# Side-chain changes in a minibinder against a DUF4460 protein

A lone proline sits among the helices and short loops that form the binding site on the target, a DUF4460 domain-containing protein from Cytophagales. The binder is a 65-residue, two-helix design. All structures and effects on binding are computed, and none has been tested experimentally.

Target sequence: MIEPADTSGHQEGYFENRIKNYLTDYHPDLIQSQDFETHLSELTQDAITLFQAFDRAGMATYEAMERALTETLESIISPYDILKDFLLENQTFLTYATGIEDLDELDLVMHILVENTATVSALQMATTPEDVVRANKELLSGVRKTLLSINKH

Starting binder: SKERKEKIKALKRELKRLHERMIRLQRLIKKLGSDKYADARRELEEKLSALQIAFAATIEKLKAA

The predicted pose of the binder on its target:
């Protein structure tokens, strides 16, 4: 339990350790990224910002810490990860339709994301079944179009 | 030409990082909608604005490469 009497440095270390453990378990791509320390630092600072907001609003310290951590971790589901999951879910069709097998390669996924940013964001933000179906259909069409435009080696 | 390919790869990686950060901040800003969180929301909005500028600048660098 972190002592409350000089808490700013202890809170930073607490959030950093909890977030690092979460990334290790659930986001190995971020752990292996050369930007890992930047990701960890940004997430830790976001958690501190949220904690300070909740604490200042009168939330009990332990509740504020857990909520700040939880909401920070929930924010980690990135457009890149959404697209990777989408590509995996549709891998058989996309490989068959386009002939491209390495759908999880970083350069390829990033190329698809840049060309389909709006539809990935729409899928990420969809809240109704109708919007989810529409966003999935539009993203599949856009991904297929991007992949067909790529000349293979 | 290898130097150009490595520059393009680095710019695409930076775009991914900036875009992911922007989406994360947008989610957090939405969760801080109450007036009692106004100062924290403003801090995140300022960070988001800076990221939008950096993202646009990185796109221009990629177009020029």
């Amino acid at each position: 339990m972190i002592e409350p009497a000089d808490t700013s440095g202890h809170q930073e270390g607490y959030f950093e350790n909890r977030i690092k453990n979460y990334l290790t378990d659930y986001h190995p791509d971020l752990i292996q990224s050369q930007d890992f320390e930047t990701h960890l630092s940004e997430l830790t600072q976001d958690a501190i910002t949220l904690f300070q907001a909740f604490d200042r609003a009168g939330m009990a310290t332990y509740e504020a810490m857990e909520r700040a951590l939880t909401e920070t971790l929930e924010s980690i589901i990135s457009p890149y990860d959404i697209l990777k999951d989408f590509l995996l879910e549709n891998q058989t069709f996309l490989t068959y339709a386009t002939g491209i097998e390495d759908l999880d390669e970083l350069d390829l996924v990033m190329h698809i994301l840049v060309e389909n940013t709006a539809t990935v964001s729409a899928l990420q933000m969809a809240t109704t079944p109708e919007d989810v179906v529409r966003a999935n259909k539009e993203l599949l069409s856009g991904v297929r179009k991007t992949l067909l435009s790529i000349n293979k080696h | 030409s290898k130097e150009r390919k490595e520059k393009i790869k680095a710019l695409k990686r930076e775009l991914k990082r900036l875009h992911e950060r922007m989406i994360r901040l947008q989610r957090l800003i939405k969760k801080l909608g109450s007036d009692k969180y106004a100062d924290a929301r403003r801090e995140l909005e300022e960070k988001l604005s800076a990221l939008q500028i950096a993202f646009a600048a990185t796109i221009e660098k990629l177009k020029a490469a």

Each step alters the binder and is compared with the baseline, the best design up to that point.

## 1. E20L

With E20L, the binder is predicted to hold the target more loosely. In the first helix, binder E20 hydrogen-bonds to S78 in a target loop. Leucine cannot make that bond, which may explain the loss, although the variant cannot be placed reliably on the target. E20 stays.

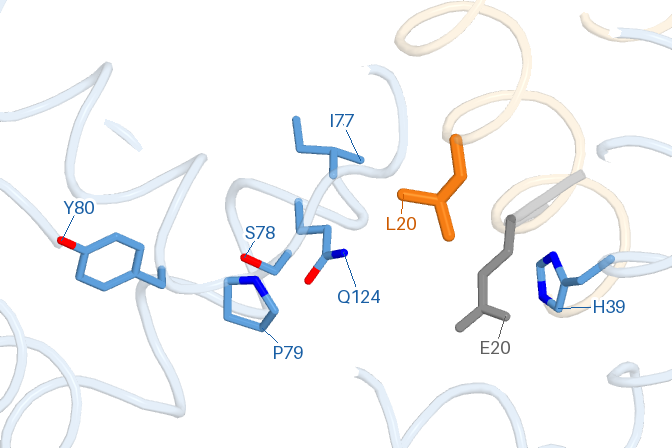
E20L near target S78, P79 and Y80, with the old side chain gray, the new one orange and target residues blue. In every panel, a dashed line is a polar contact in that particular model; the text counts only contacts that most of the models share.

## 2. L44F

For L44F, the computed verdict is stabilizing for binding. The second-helix leucine rests against target T49, whereas phenylalanine also reaches D46 and L50. The larger ring probably covers this helical face more fully, and neighboring binder E43 gains a hydrogen bond to target T49. L44F enters the baseline.

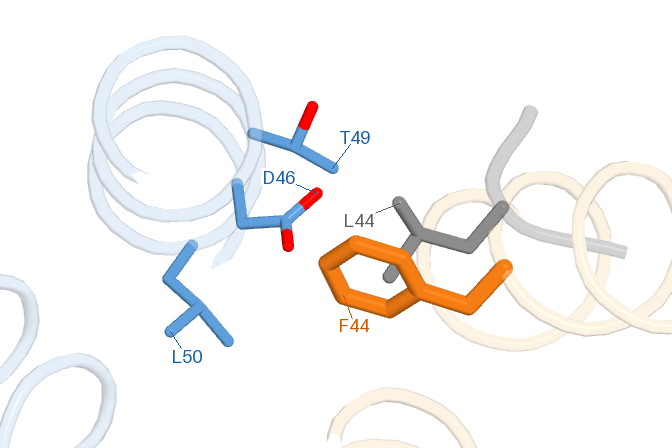
L44F beside target D46, T49 and L50.

## 3. L32F+F44L

The L32F+F44L substitutions greatly reduce predicted affinity. Binder L32, in the connecting loop, had touched target L50, and F44 had covered D46, T49 and L50. The variant has no dependable pose. Reverting position 44 presumably forfeits the previous gain, and a ring at 32 may fit poorly as well. Neither change is kept.

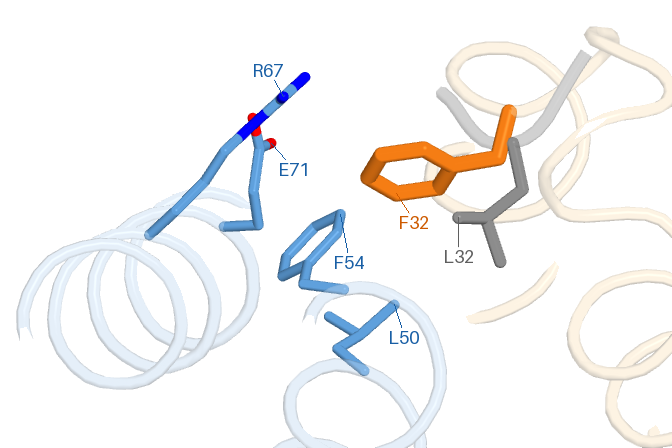
L32F with target L50, F54, R67 and E71.

## 4. K47R

Introduced into the baseline, K47R produces essentially no change in modeled binding. The second-helix lysine only grazes target D46 and T49. Arginine forms a salt bridge with the former and a hydrogen bond with the latter, but binder E43 loses its own bond to T49, so the effects may cancel. K47 stays.

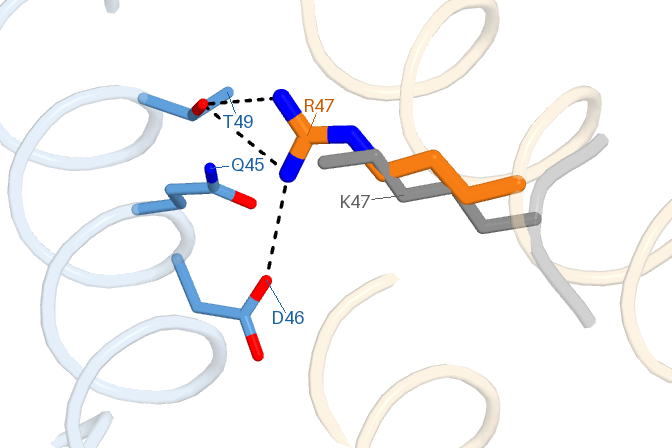
K47R near target Q45, D46 and T49.

## 5. L62M

With L62M, the binder is expected to bind about as before. Near the end of the second helix, neither leucine nor methionine keeps a lasting contact with the target, so the swap probably matters little to the interface. It is not retained.

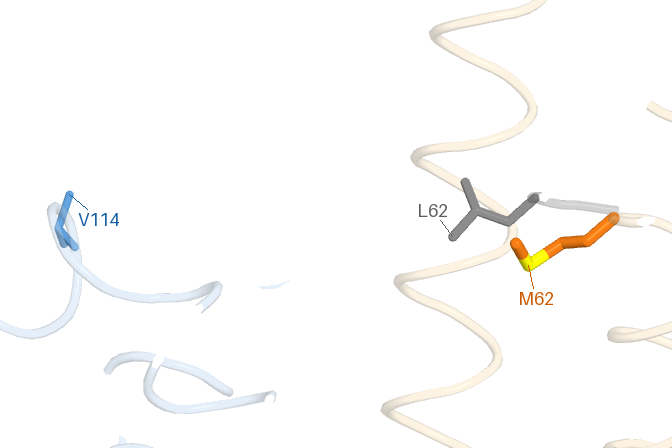
L62M shown with target V114.

## 6. K30R

The predicted verdict on K30R is neutral for binding. The first-helix lysine brushes target M125 and T127, while arginine finds no persistent partner. The charge is preserved and only marginal contacts are lost, so little appears to be at stake. The baseline stands.

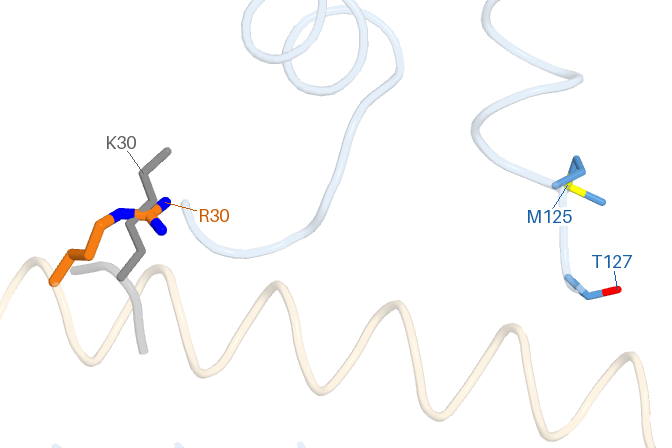
K30R shown with target M125 and T127.

## 7. L15N+L32R

The L15N+L32R substitutions lower predicted affinity. Binder position 15, in the first helix, trades a glancing contact with target V114 for one with T127. Binder R32 still touches target L50 and pairs with E71, but approaches the like-charged R67. Binder Y37 also loses target A57. Charge repulsion or the loss of either leucine could be responsible, and both changes are dropped.

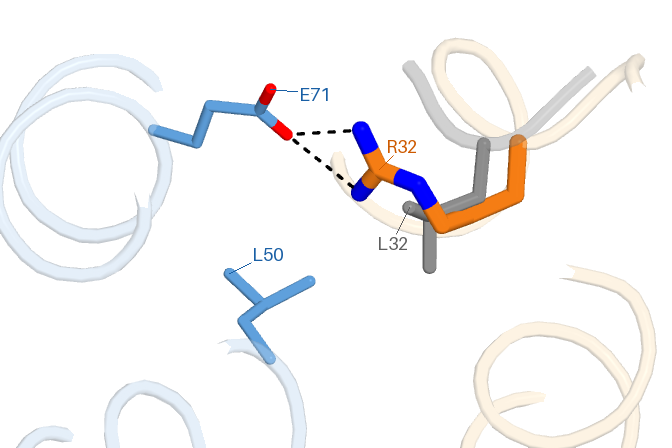
L32R near target L50 and E71, with the old binder superimposed on the new pose.

## 8. I23F

Introduced into the baseline, I23F produces a large predicted gain in binding. The first-helix isoleucine touches target P79, S121 and Q124. Phenylalanine keeps P79 and S121, gives up Q124 and adds I77 and T117, plausibly because a flat ring suits the surface around the proline. Binder H19 and R27 also gain hydrogen bonds to target T117 and Q124, respectively. I23F is carried forward.

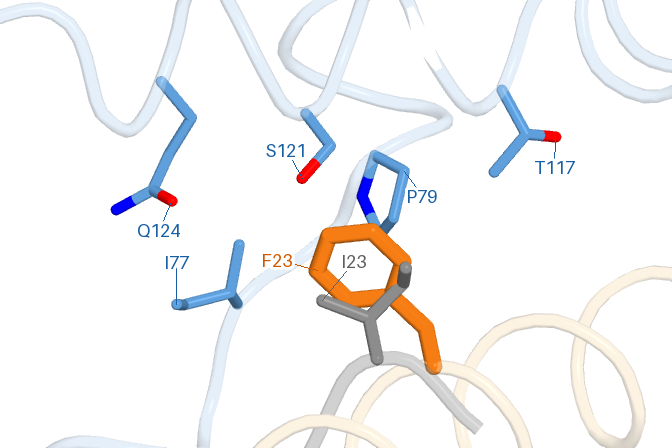
I23F among target I77, P79, T117, S121 and Q124.

## 9. K30Q

With K30Q, modeled binding stays about the same. Glutamine, like lysine, merely skims target M125. Together with step 6, this suggests that the interface depends little on the charge at this position. K30 remains.

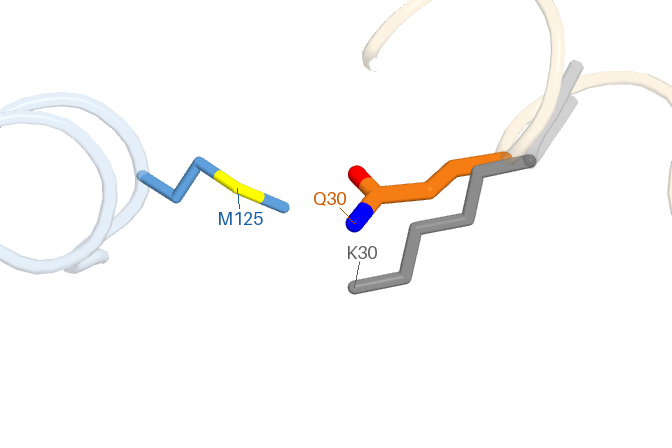
K30Q beside target M125.

## 10. R27K

For R27K, the computed verdict is strongly destabilizing for binding. The first-helix arginine lies against target I77 and hydrogen-bonds to Q124. Lysine instead bonds to the backbone of target E74. Since the charge is conserved, the loss in this setting may reflect arginine's longer reach and broad, flat tip. The change is set aside.

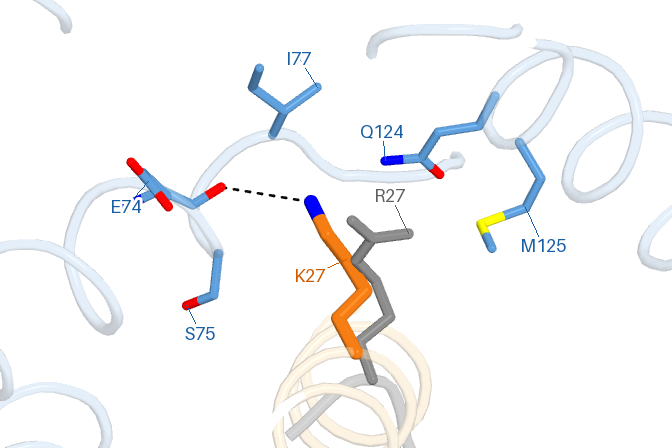
R27K with target E74, I77 and Q124.

## 11. H19A

The H19A substitution sharply reduces predicted affinity. The first-helix histidine contacts target P79 and L113 and hydrogen-bonds to T117, whereas alanine is too short to engage them. Binder K12, E20 and R27 also lose their polar links to target D107, S78 and Q124, suggesting that the histidine helps seat the whole helix. H19 stays.

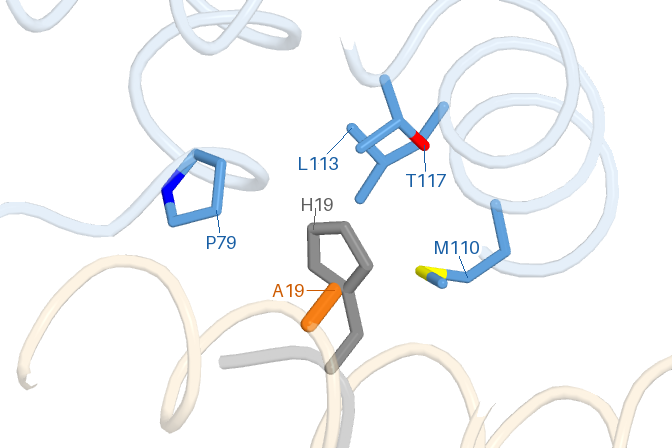
H19A near target P79, L113 and T117.

## 12. K12Y+R27K

Introduced into the baseline, K12Y+R27K produces a gain in predicted binding. Binder Y12, in the first helix, gives up lysine's salt bridge to target D107 but still touches L106 and D107 and adds M110. Binder K9 gains a salt bridge to target E105, while K27 only grazes I77 and Q124.

R27K alone was strongly unfavorable on the same baseline, so the gain appears to come from tyrosine, probably through covering the hydrophobic L106 and M110. K12Y alone is untested, and both changes are carried forward.

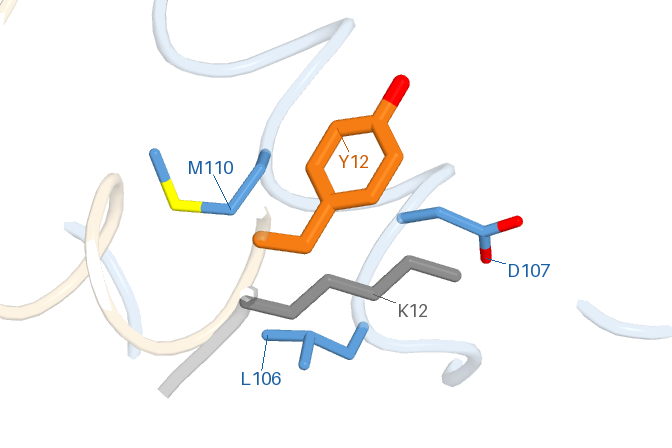
K12Y beside target L106, D107 and M110.

## 13. R21N

With R21N, the binder is predicted to bind more loosely. The first-helix arginine forms salt bridges with target E42 and D46, while the short, neutral asparagine only hydrogen-bonds to E42. Binder R24 also loses its bridge to E42, and a new one from binder K47 to target D46 apparently fails to compensate. R21 is retained.

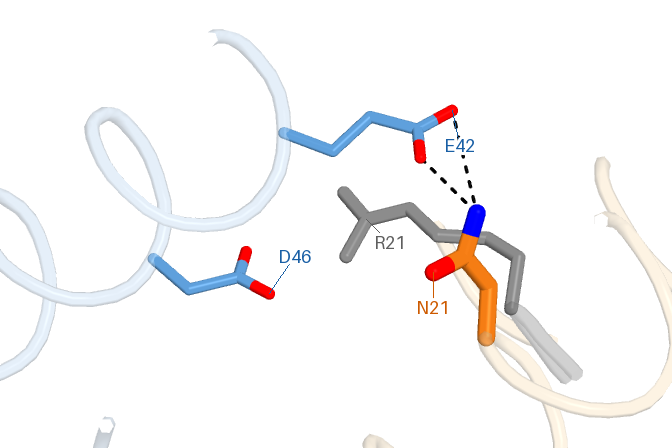
R21N facing target E42 and D46.

## 14. E20D+K63R

The modeled verdict on E20D+K63R is neutral for binding. Aspartate preserves the hydrogen bond to target S78, and binder position 63, near the C-terminus, stays clear of the target with either residue. Alongside step 1, this suggests that a hydrogen-bonding group at 20 matters more than its exact length. Neither change is adopted.

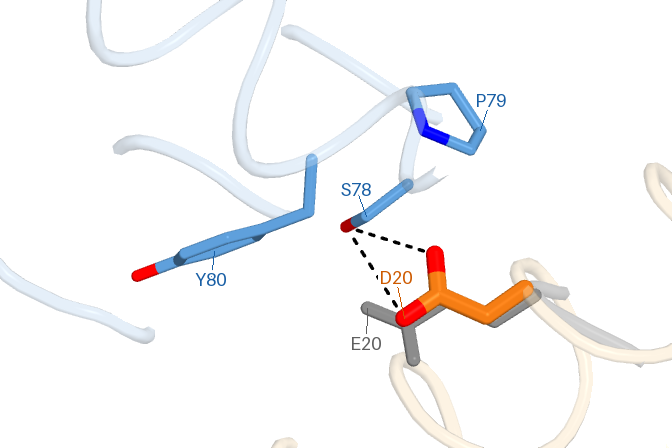
E20D near target S78, P79 and Y80.

## 15. K47R+Q52E

The K47R+Q52E substitutions reduce predicted affinity. Binder R47 again bonds to target D46 and T49, while binder E43 loses its bond to T49. Second-helix position 52 has no lasting target contact before or after. K47R was neutral on an earlier baseline, so added negative charge near an acidic target is a possible cause, but the contacts do not settle it. Both changes are discarded.

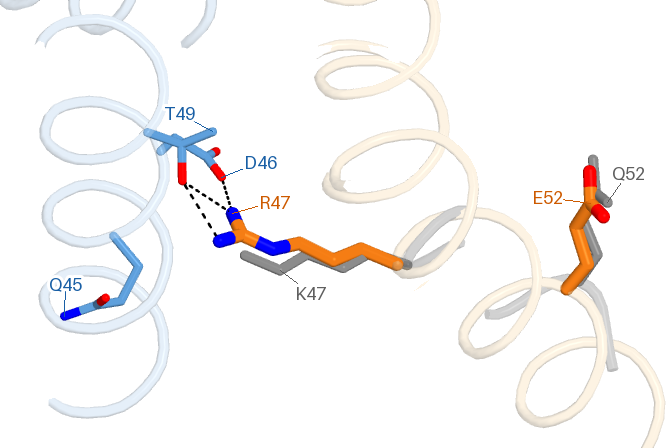
K47R+Q52E shown with target Q45, D46 and T49.

## 16. E43F

Introduced into the baseline, E43F produces a loss in predicted binding. The second-helix glutamate hydrogen-bonds to target T49, whereas phenylalanine can only lean against it. Farther away, binder F23 slips from target I77 and S121 toward Q124. Either the missing bond or this shift may contribute. E43 stays.

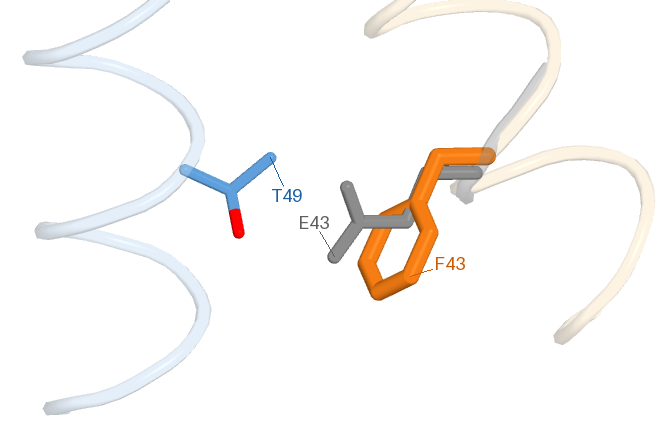
E43F beside target T49.

## 17. L15D

With L15D, the binder is expected to bind far more loosely. Both leucine and aspartate touch target M110, but a charged group against methionine is probably costly to shield from water. Aspartate also favors helices less, and binder F23 shifts as in step 16. The result is consistent with the loss seen when N15 was present in step 7. L15 stays.

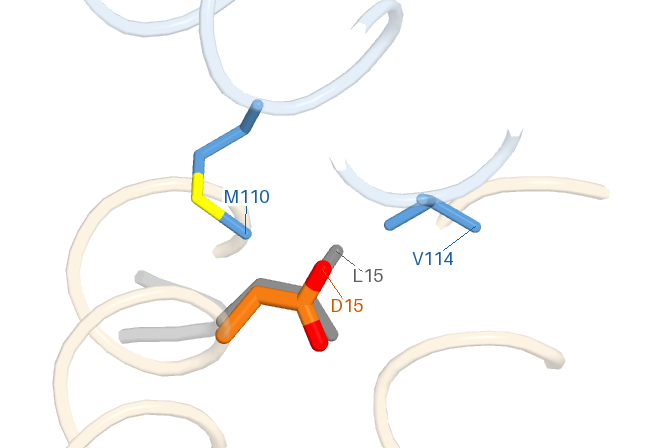
L15D near target M110 and V114.

## The resulting design and its interface

The best design is that of step 12, carrying K12Y+I23F+R27K+L44F. It is predicted to bind far better than the starting design, and its interface is modeled with confidence.

Final binder: SKERKEKIKALYRELKRLHERMFRLQKLIKKLGSDKYADARREFEEKLSALQIAFAATIEKLKAA

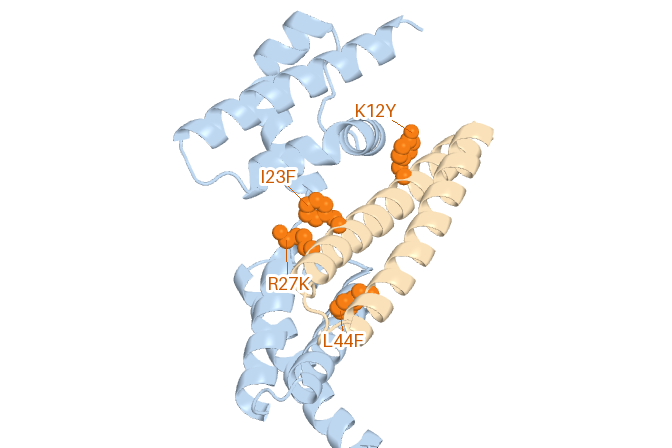
The final complex, with the target pale blue, the binder pale orange and side chains that differ from the start as orange spheres.

The predictions favor aromatic residues at three binder positions: F23 against target P79 and I77, F44 across target D46, T49 and L50, and Y12 over target L106 and M110. They also favor a hydrophobic residue at binder position 15, and leucine at 32 beside target L50 and F54.

Among the binder's polar residues, the models prefer H19 bonded to target T117, glutamate or aspartate at 20 for target S78, E43 for target T49, and a long, positive side chain at 21 for target E42 and D46. Arginine is preferred at 27 in the only direct comparison, although lysine is accommodated alongside Y12. Binder positions 30, 62 and 63 appear tolerant of the mild changes tried.

The predictions argue against shrinking H19 or R21, placing negative charge against target M110, or trading the hydrogen-bonding groups at binder positions 20 and 43 for hydrophobic ones. An added salt bridge does not by itself ensure better predicted binding.